A binder for this site on a predicted phosphoesterase from a Clostridiales bacterium had to cover a chemically mixed surface. Helices, loops and strands placed hydrophobic side chains close to acidic and basic ones, and burying the former risked stripping water from the latter without supplying new partners. All structures and binding outcomes described here were computed, not measured.

Target sequence: MRILAIADEPSPRLWGELCRDALRDVDIILSAGDLPAKYLSFLTCFTDAPIIYVYGNHDDRYEKEPPEGCLCAEGTVVQIKGVRIFGLGGSVRYRPDGTHMYTEKEMSSRIASYRRMLRNTGGFDILLTHSPIRGFGDQEDMAHRGFQCFGPLLDTWRPAVMVHGHVHQAYTGSHFVRERNWNGIPVINASMAYEFDLPETPNKKEPNRRGVRFMEKASRF

Starting 93-residue minibinder: MELLKALLLIADVLKKLGFYGVKVRQFGDHVLISLVREDTKAFVVLRPSDDNPKKWKLKLIRYKKNKKLIQTYLIPDSETVEEMIEIVKEFLR

Co-folded model of the target and the binder:
């Protein structure tokens, strides 16, 4: 299964006449936030791939004008093409009045509030966030710090992969790291665009159907 | 099949199903229809099939407002406007 991860900056290659050709072999698109809603709405028209997104700290307009033809994973588990995707958008709070910004405590509380849902889905295959793990591909300035609570979240639920954005390729230059490894779990920075093959989830449990939304159906007509 | 004819027939069905706030965006021969009903948001992407220009390819997404989002994704192929309308009606029922 081929995944395209996107975040932070639109890709000139994708936002143009060659979009359909560029997306031909992509099975799922994951947006880790801070992308124009119109860019996601454009992409969805040129691919059969579902587009699943979370909010970045600059995406407050998504509330009124959401990405059209896309699926929001914020605070829920989306199941599509047999893949369970748990979404936790937003960044560390660096302004008192910022939307989609959280203190460490607030993010930890959000995660705790989803425990029953995560049990009902049998966990998840992909963790989709905006921010990285604190101390693991983040930066020291307040605006680009990650969350400590994402580490234990991965250790507890053991998904196949974590995908995040927020730390831009354009700002890190030669120090940019696309992939890291958290105790055997790949952690991918989605800055601009990055394609990868989805690893298998260890010890995958079948989800409770009450807690999971479905999933492409082949035509039966 | 004419894209305009298909869009007019789909719009009529969507009105009968109680959808309002209909928005249509077009990118060449690809169309994105965004729909709102009291408890539902939905999206229909409509385009000619790559393999057969007489067939339609649909991308259908639905989710409910508040709390538990119901997100559904379906890509059927259809040769006739009537088949396409029945697929859309069943999906949005």
């Amino acid at each position: 299964m081929r995944i395209l991860a996107i975040a932070d900056e639109p890709s000139p290659r994708l936002w143009g006449e060659l979009c359909r050709d560029a997306l031909r072999d992509v099975d799922i698109i994951l947006s880790a936030g801070d992308l124009p809603a119109k860019y996601l709405s454009f992409l969805t028209c040129f691919t059969d791939a579902p587009i699943i997104y979370v909010y970045g700290n600059h995406d407050d307009r998504y509330e009124k004008e959401p990405p059209e033809g896309c699926l929001c994973a914020e605070g829920t588990v989306v199941q599509i093409k047999g893949v369970r995707i748990f979404g936790l958008g937003g960044s560390v709070r660096y302004r008192p009045d910022g939307t989609h910004m959280y203190t460490e405590k607030e993010m930890s509380s959000r995660i705790a509030s989803y425990r029953r849902m995560l049990r009902n889905t049998g966990g998840f295959d992909i963790l989709l966030t905006h921010s990285p793990i604190r101390g693991f591909g983040d930066q020291e300035d307040m605006a680009h710090r990650g969350f400590q609570c994402f580490g234990p979240l991965l250790d507890t639920w053991r998904p196949a992969v974590m995908v995040h954005g927020h730390v831009h390729q354009a700002y890190t230059g030669s120090h940019f790291v696309r992939e890291r490894n958290w105790n055997g779990i790949p952690v991918i920075n989605a800055s601009m665009a990055y394609e990868f093959d989805l690893p298998e989830t260890p010890n995958k449990k079948e989800p409770n159907r009450r807690g999971v939304r479905f999933m492409e159906k082949a035509s039966r007509f | 099949m004419e894209l305009l004819k298909a869009l007019l027939l789909i719009a009529d069905v969507l009105k009968k199903l109680g959808f309002y706030g209909v928005k249509v965006r077009q990118f060449g021969d690809h169309v994105l229809i965004s729909l709102v009903r009291e408890d539902t948001k939905a999206f229909v992407v409509l385009r000619p099939s790559d393999d057969n220009p007489k067939k339609w390819k649909l991308k259908l997404i639905r989710y409910k407002k508040n709390k538990k989002l119901i997100q559904t994704y379906l890509i059927p192929d259809s040769e006739t406007v009537e088949e396409m309308i029945e697929i859309v009606k069943e999906f949005l029922r």

Every substitution was made in the binder. Each variant was built on, and compared with, the best design so far, called the incumbent.

## Variant 1: Strands 1 and 3

R25S+V45K was expected to be a much weaker binder. On strand 1, R25 had formed a salt bridge with target E68, while V45 on strand 3 had rested against target C45. The variant had no reliable docked structure. Burying a lysine could have been costly, but its effect could not be separated from that of the serine.

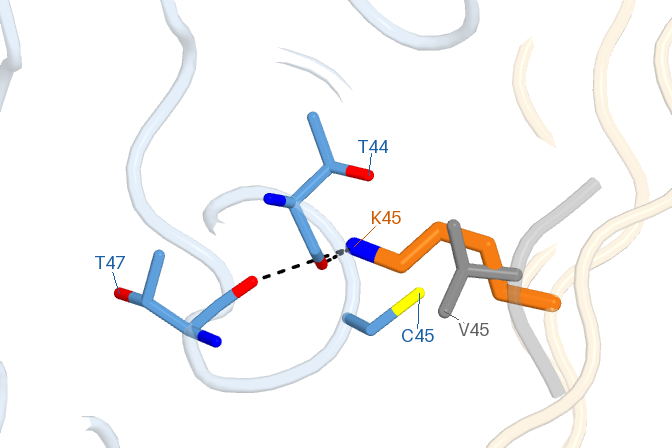
V45K near target T44, C45 and T47, with the old side chain gray, the new one orange and target residues blue. In every panel, a dashed line is a polar contact in that particular model; only those that persist from model to model count as bonds in the text.

## Variant 2: Strands 1 and 5

The predicted effect of R25K+I70V was strongly negative. Lysine kept the charge that had paired with target E68, and valine shortened a strand 5 residue that had only grazed target R213. Despite these conservative changes, the binder could not be placed with confidence, and the old contacts did not explain why.

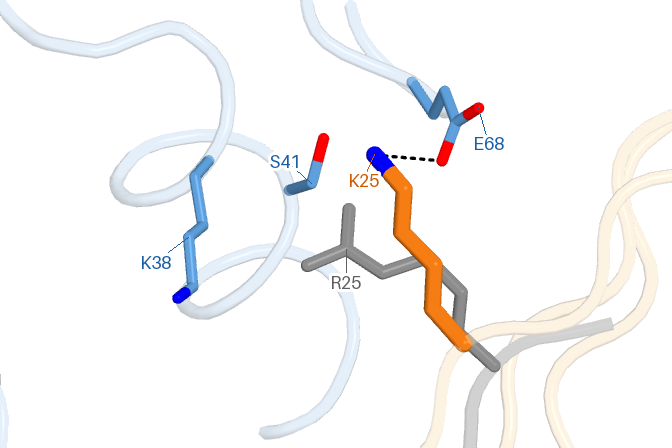
R25K with target K38, S41 and E68.

## Variant 3: Strand 4

K57I was expected to be a far weaker binder. The strand 4 lysine had lain against target D48 and formed a salt bridge with it. No dependable binding mode remained. Isoleucine can neither pair with a charge nor donate a side-chain hydrogen bond, so it probably left the carboxylate without a polar partner here.

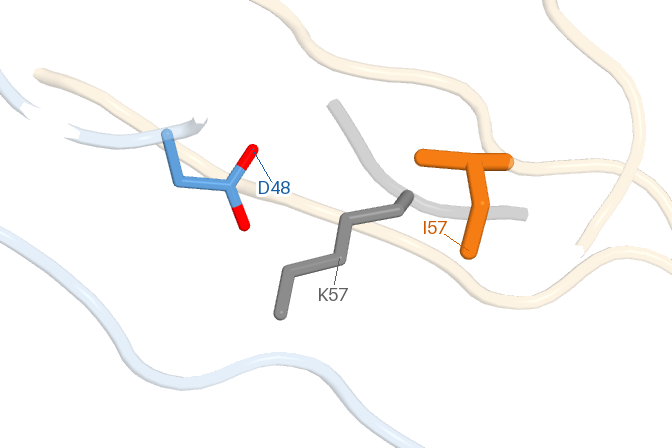
K57I with target D48.

## Variant 4: Strand 3

V45W alone had a large negative predicted effect. The valine had packed against target C45, whereas the tryptophan variant found no convincing placement. Together with the earlier lysine variant, this suggested that the space over the target helix suited a compact nonpolar side chain.

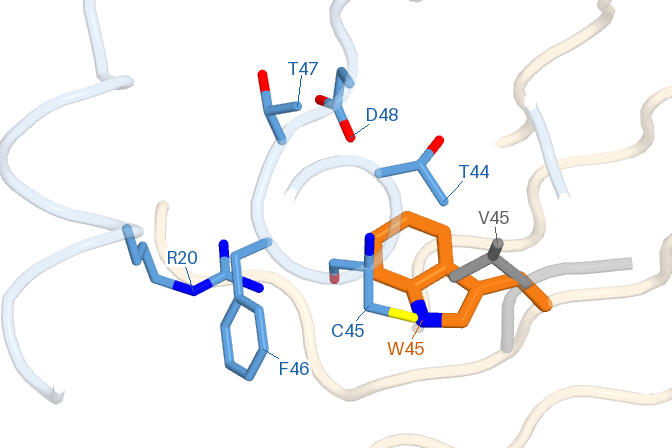
V45W, laid onto the earlier design's pose, with target R20, T44, C45, F46, T47 and D48.

## Variant 5: Strand 5

For I75M, the predicted effect was neutral. Methionine lay against target D48 as isoleucine had, although the binder shifted on the target. Neither side chain complements a carboxylate, which may explain why the exchange mattered little.

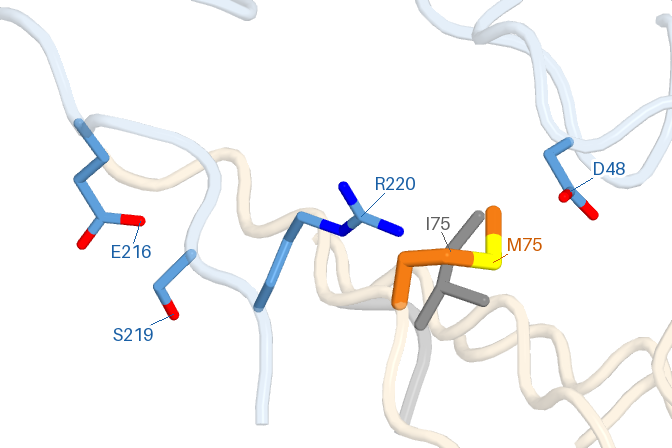
I75M with target D48, E216, S219 and R220.

## Variant 6: Strands 2 and 5

L32H+I70T was expected to be a much weaker binder. L32, on strand 2, had packed against target C45 and E68, while I70 had scarcely reached target R213. The variant's position on the target was uncertain. A polar ring in place of the well-packed leucine was a plausible cause, but both variants altering I70 had now fared badly.

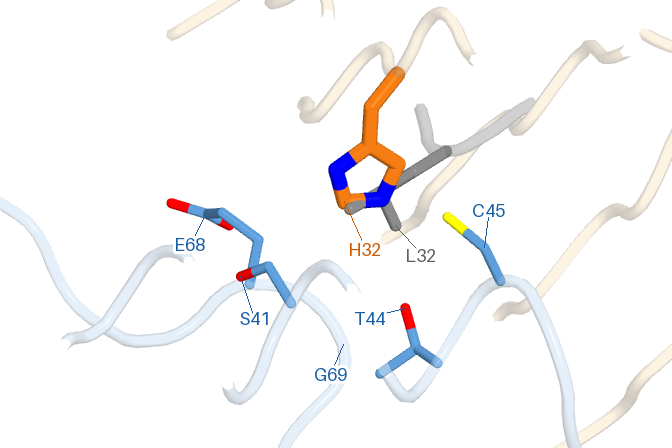
L32H with target S41, T44, C45, E68 and G69.

## Variant 7: Strand 3

The predicted effect of F43L was negative. Leucine still met target E68 and G69, but the binder moved. Its K41 gained a salt bridge to target E68, while its H30, L32 and I75 lost packing against target R20, E68 and D48, respectively. Glycine leaves the backbone exposed, and a flat phenyl ring probably covered that loop better than a branched chain.

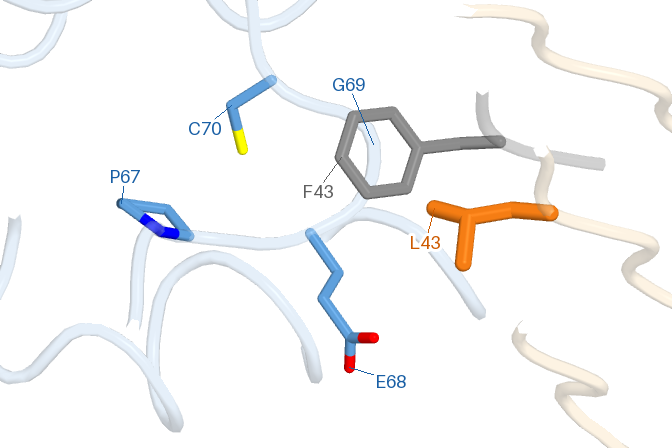
F43L with target P67, E68, G69 and C70.

## Variant 8: Strand 5

T72I was expected to be a stronger binder. Threonine had only brushed target F214, whereas isoleucine packed against target L71 and I80. The substitution kept the β-branching that suits a strand and replaced a hydroxyl with hydrocarbon. Better hydrophobic burial apparently outweighed the loss of packing between binder H30 and target R20. This variant became the incumbent.

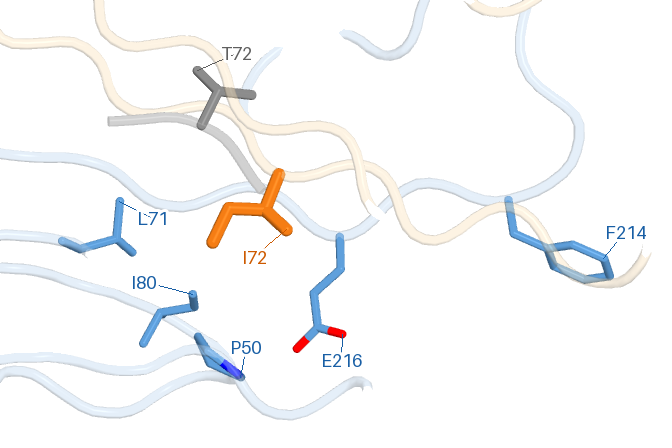
T72I with target P50, L71, I80, F214 and E216.

## Variant 9: Helix 2

E83R left predicted binding essentially unchanged. Neither side chain made a persistent contact with the target, which probably explained why reversing the charge was tolerated. Binder Y63 gained a hydrogen bond to the backbone of target C70, without evident benefit, and the incumbent stayed.

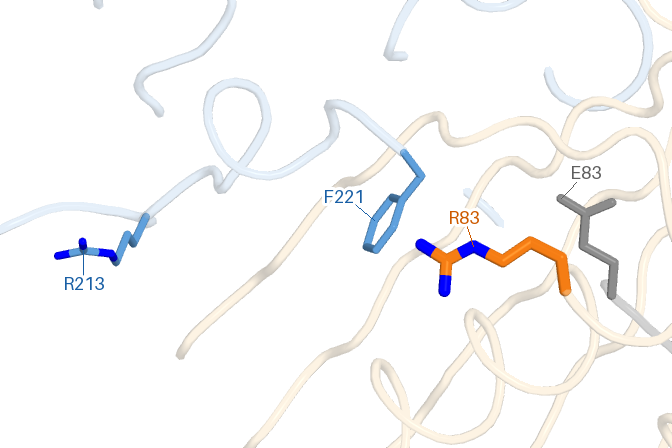
E83R with target R213 and F221.

## Variant 10: Strand 3 and helix 2

F43M+E90L had a strongly negative predicted effect. Methionine retained the contacts with target E68 and G69. On helix 2, leucine just reached target F221, where glutamate had made no lasting contact, and binder K23 lost a salt bridge to target E68. The result fitted a preference for phenylalanine at position 43, though E90L may have contributed.

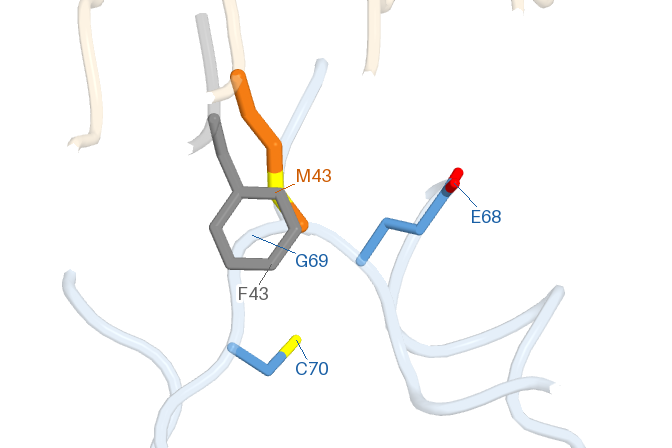
F43M with target E68, G69 and C70.

## Variant 11: Strand 4

The predicted effect of Y63I was positive. Tyrosine had held no stable contact in the incumbent, but isoleucine packed against target L71, already a partner of binder I72. The smaller aliphatic side chain seemed to fit this hydrophobic patch better. Although binder K57 lost its packing against target D48, the substitution was carried forward.

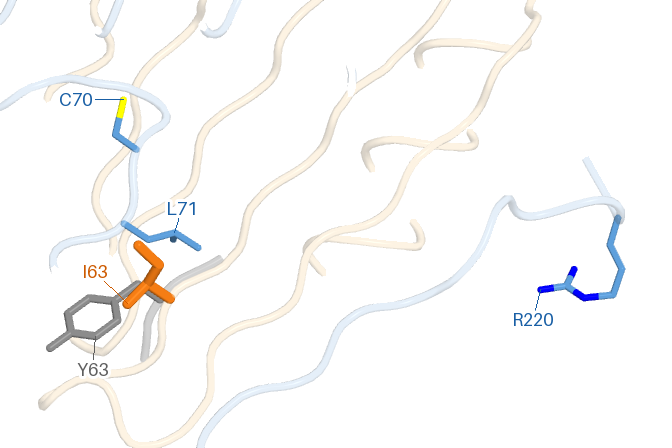
Y63I with target C70, L71 and R220.

## Variant 12: Strands 4 and 5

K57Y+L74I was expected to be a stronger binder. Tyrosine replaced the salt bridge to target D48 with a hydrogen bond. Set beside K57I, this suggested that position 57 needed a donor but not necessarily a charge. On strand 5, I74 kept leucine's packing against target D48 and F214 and added a backbone hydrogen bond with F214, consistent with isoleucine's preference for strands.

Binder P76 also gained contact with target R213, while binder R47 lost its salt bridge to target D48 and binder K59 its hydrogen bond to the target A49 backbone. Neither substitution was tested alone, and both entered the incumbent.

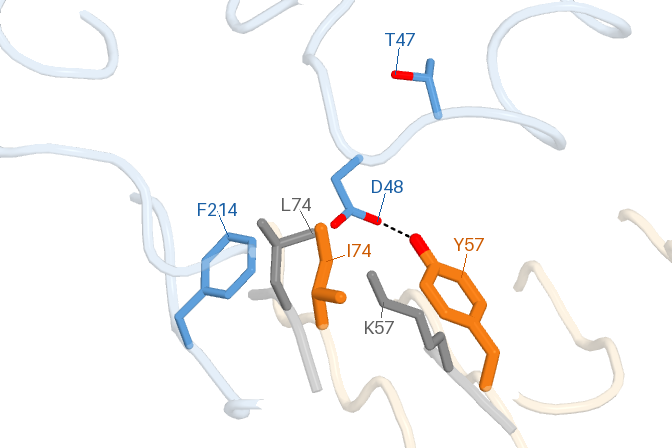
K57Y and L74I with target T47, D48 and F214.

## Variant 13: Strand 1 and a loop

For R25E+D39S, the predicted effect was strongly negative. R25 had paired with target E68 while lying near the like-charged target K38; the loop residue D39 had no regular partner. No trustworthy complex emerged. Repulsion between the new glutamate and target E68 was a reasonable explanation, although D39S could have disturbed the binder's loop.

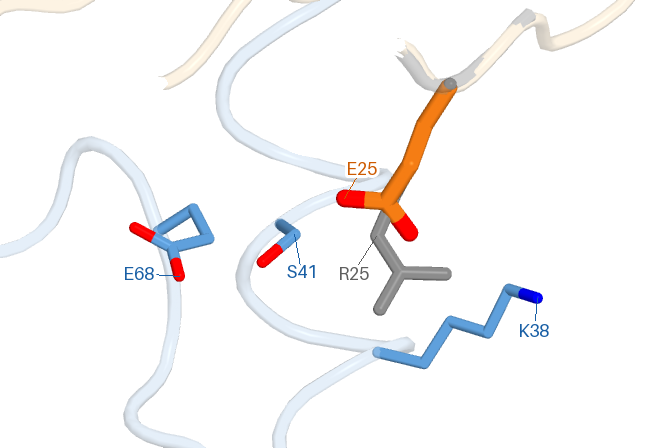
R25E with target K38, S41 and E68.

## Variant 14: Strands 1 and 2

R25Q+H30A was expected to be a stronger binder and became the incumbent. Glutamine gave up the salt bridge and only skimmed target K38, S41 and E68. On strand 2, alanine lost histidine's hydrogen bond to target R20 but still packed against target C45 and F46.

Other binder residues took over the charged partners: D29 paired with target R20, and K41 with target E68. Binder R47 gained packing against target F46, while binder F27, I70 and P76 lost theirs against target F46, R220 and R213, respectively. A neutral residue may have suited the spot between opposite target charges, and alanine may have made room, but credit could not be divided. Arginine at position 25 was evidently dispensable in this setting.

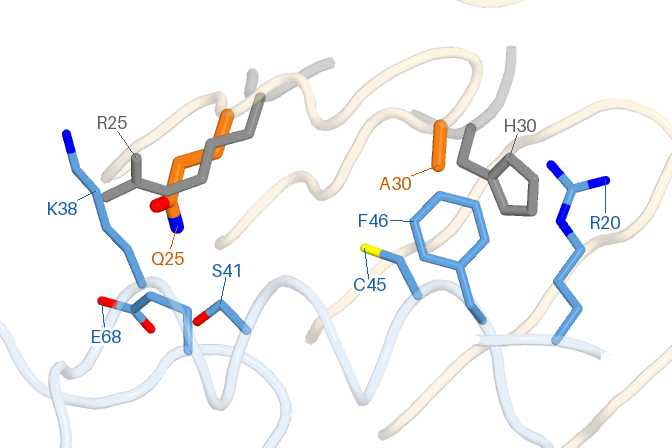
R25Q and H30A with target R20, K38, S41, C45, F46 and E68.

## Variant 15: Strands 3 and 5

The predicted effect of F43H+K68H was negative. H43 stayed against target E68 and G69 and added a hydrogen bond to the G69 backbone. On strand 5, binder K68 had made a backbone hydrogen bond with target R220, whereas H68 packed against target L71.

The binder shifted, gaining contacts from its K23 to target E68 and its I72 to target D48. However, binder L32 left target S41, and binder I70 lost both its packing against target L71 and its backbone bond with target A218. Disrupted strand pairing probably contributed, though either substitution could have caused it.

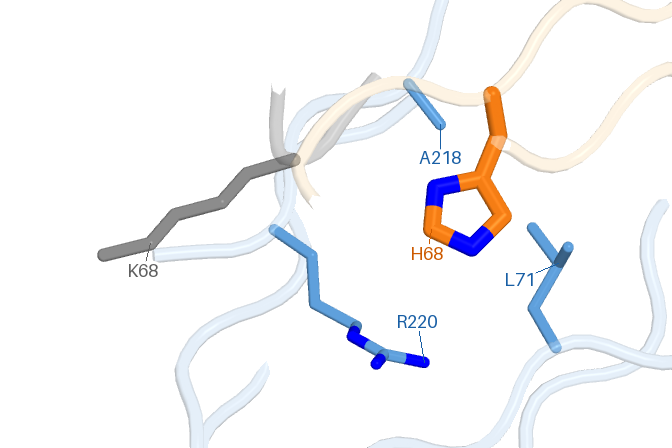
K68H with target L71, A218 and R220, the old binder laid onto the new pose.

## Variant 16: Strand 5

I75N was expected to bind about as well as the incumbent, which was retained. Isoleucine had by now come to rest on target R213, whereas asparagine made no sustained contact. Binder F27 regained target F46, and binder K41 lost its salt bridge to target E68. As with methionine, the side chain at position 75 appeared to matter little.

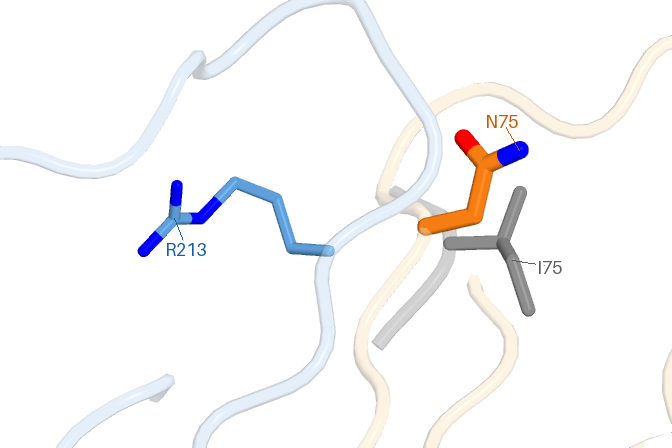
I75N with target R213.

## Variant 17: A loop

D29E had a neutral predicted effect and was not kept. The longer acid preserved the salt bridge to target R20, suggesting that charge mattered more than reach in this loop. The binder shifted, and its K68 and I70 lost backbone bonds with target R220 and A218, so those bonds were apparently not always required.

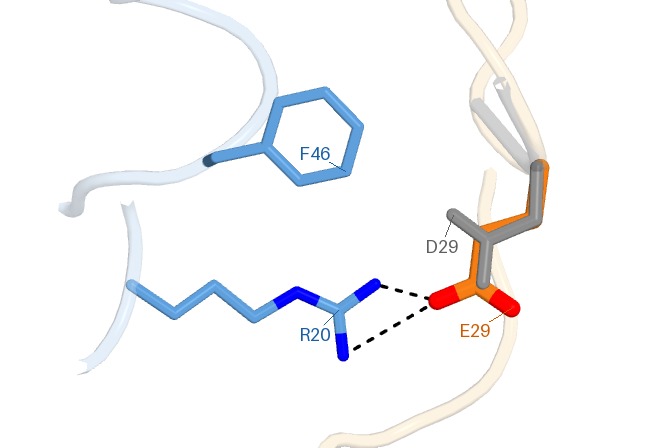
D29E with target R20 and F46.

## What the target favored

The best design was variant 14, carrying R25Q+H30A+K57Y+Y63I+T72I+L74I. It was expected to be a much stronger binder than the starting design, and its interface was predicted with confidence.

Final sequence: MELLKALLLIADVLKKLGFYGVKVQQFGDAVLISLVREDTKAFVVLRPSDDNPKKWYLKLIRIKKNKKLIQIYIIPDSETVEEMIEIVKEFLR

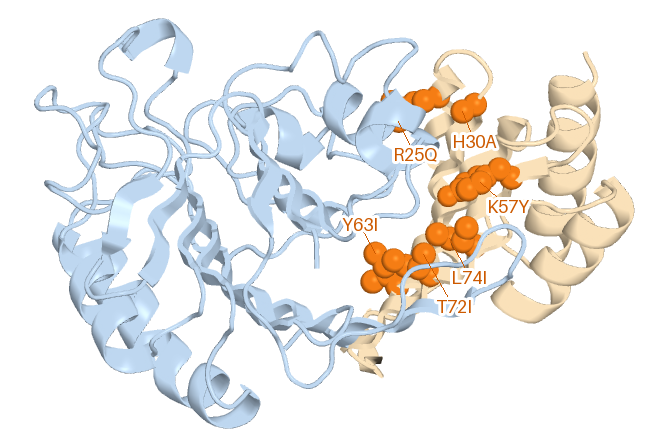
The whole final complex, with the target pale blue, the binder pale orange and side chains that differ from the start as orange spheres.

The predictions favored a nonpolar sheet face over the target helix bearing C45, formed by binder F27, A30, L32 and a compact V45. Phenylalanine at binder position 43 covered target E68 and G69, and every variant replacing it fared worse. Isoleucines at binder positions 63 and 72 each helped on reaching the patch around target L71, although those side-chain contacts did not persist in the final model. There, binder K68, I70, I72 and I74 paired through their backbones with target R220, A218, E216 and F214, an arrangement suited to strand-forming residues.

Around this core, the predictions favored polar partners for the target's charges: a hydrogen-bond donor at binder position 57 for target D48, acids at positions 29 and 50 for target R20, and S34 and K41 for target E68. Binder position 25 accepted neutral glutamine alongside H30A, while position 75 tolerated varied chemistry. The changes to avoid were bulk at position 45 and a purely hydrocarbon side chain at 57. Less certainly, since they were tested only in pairs, the predictions also disfavored charge at 45, a polar residue at 32 and an acid at 25.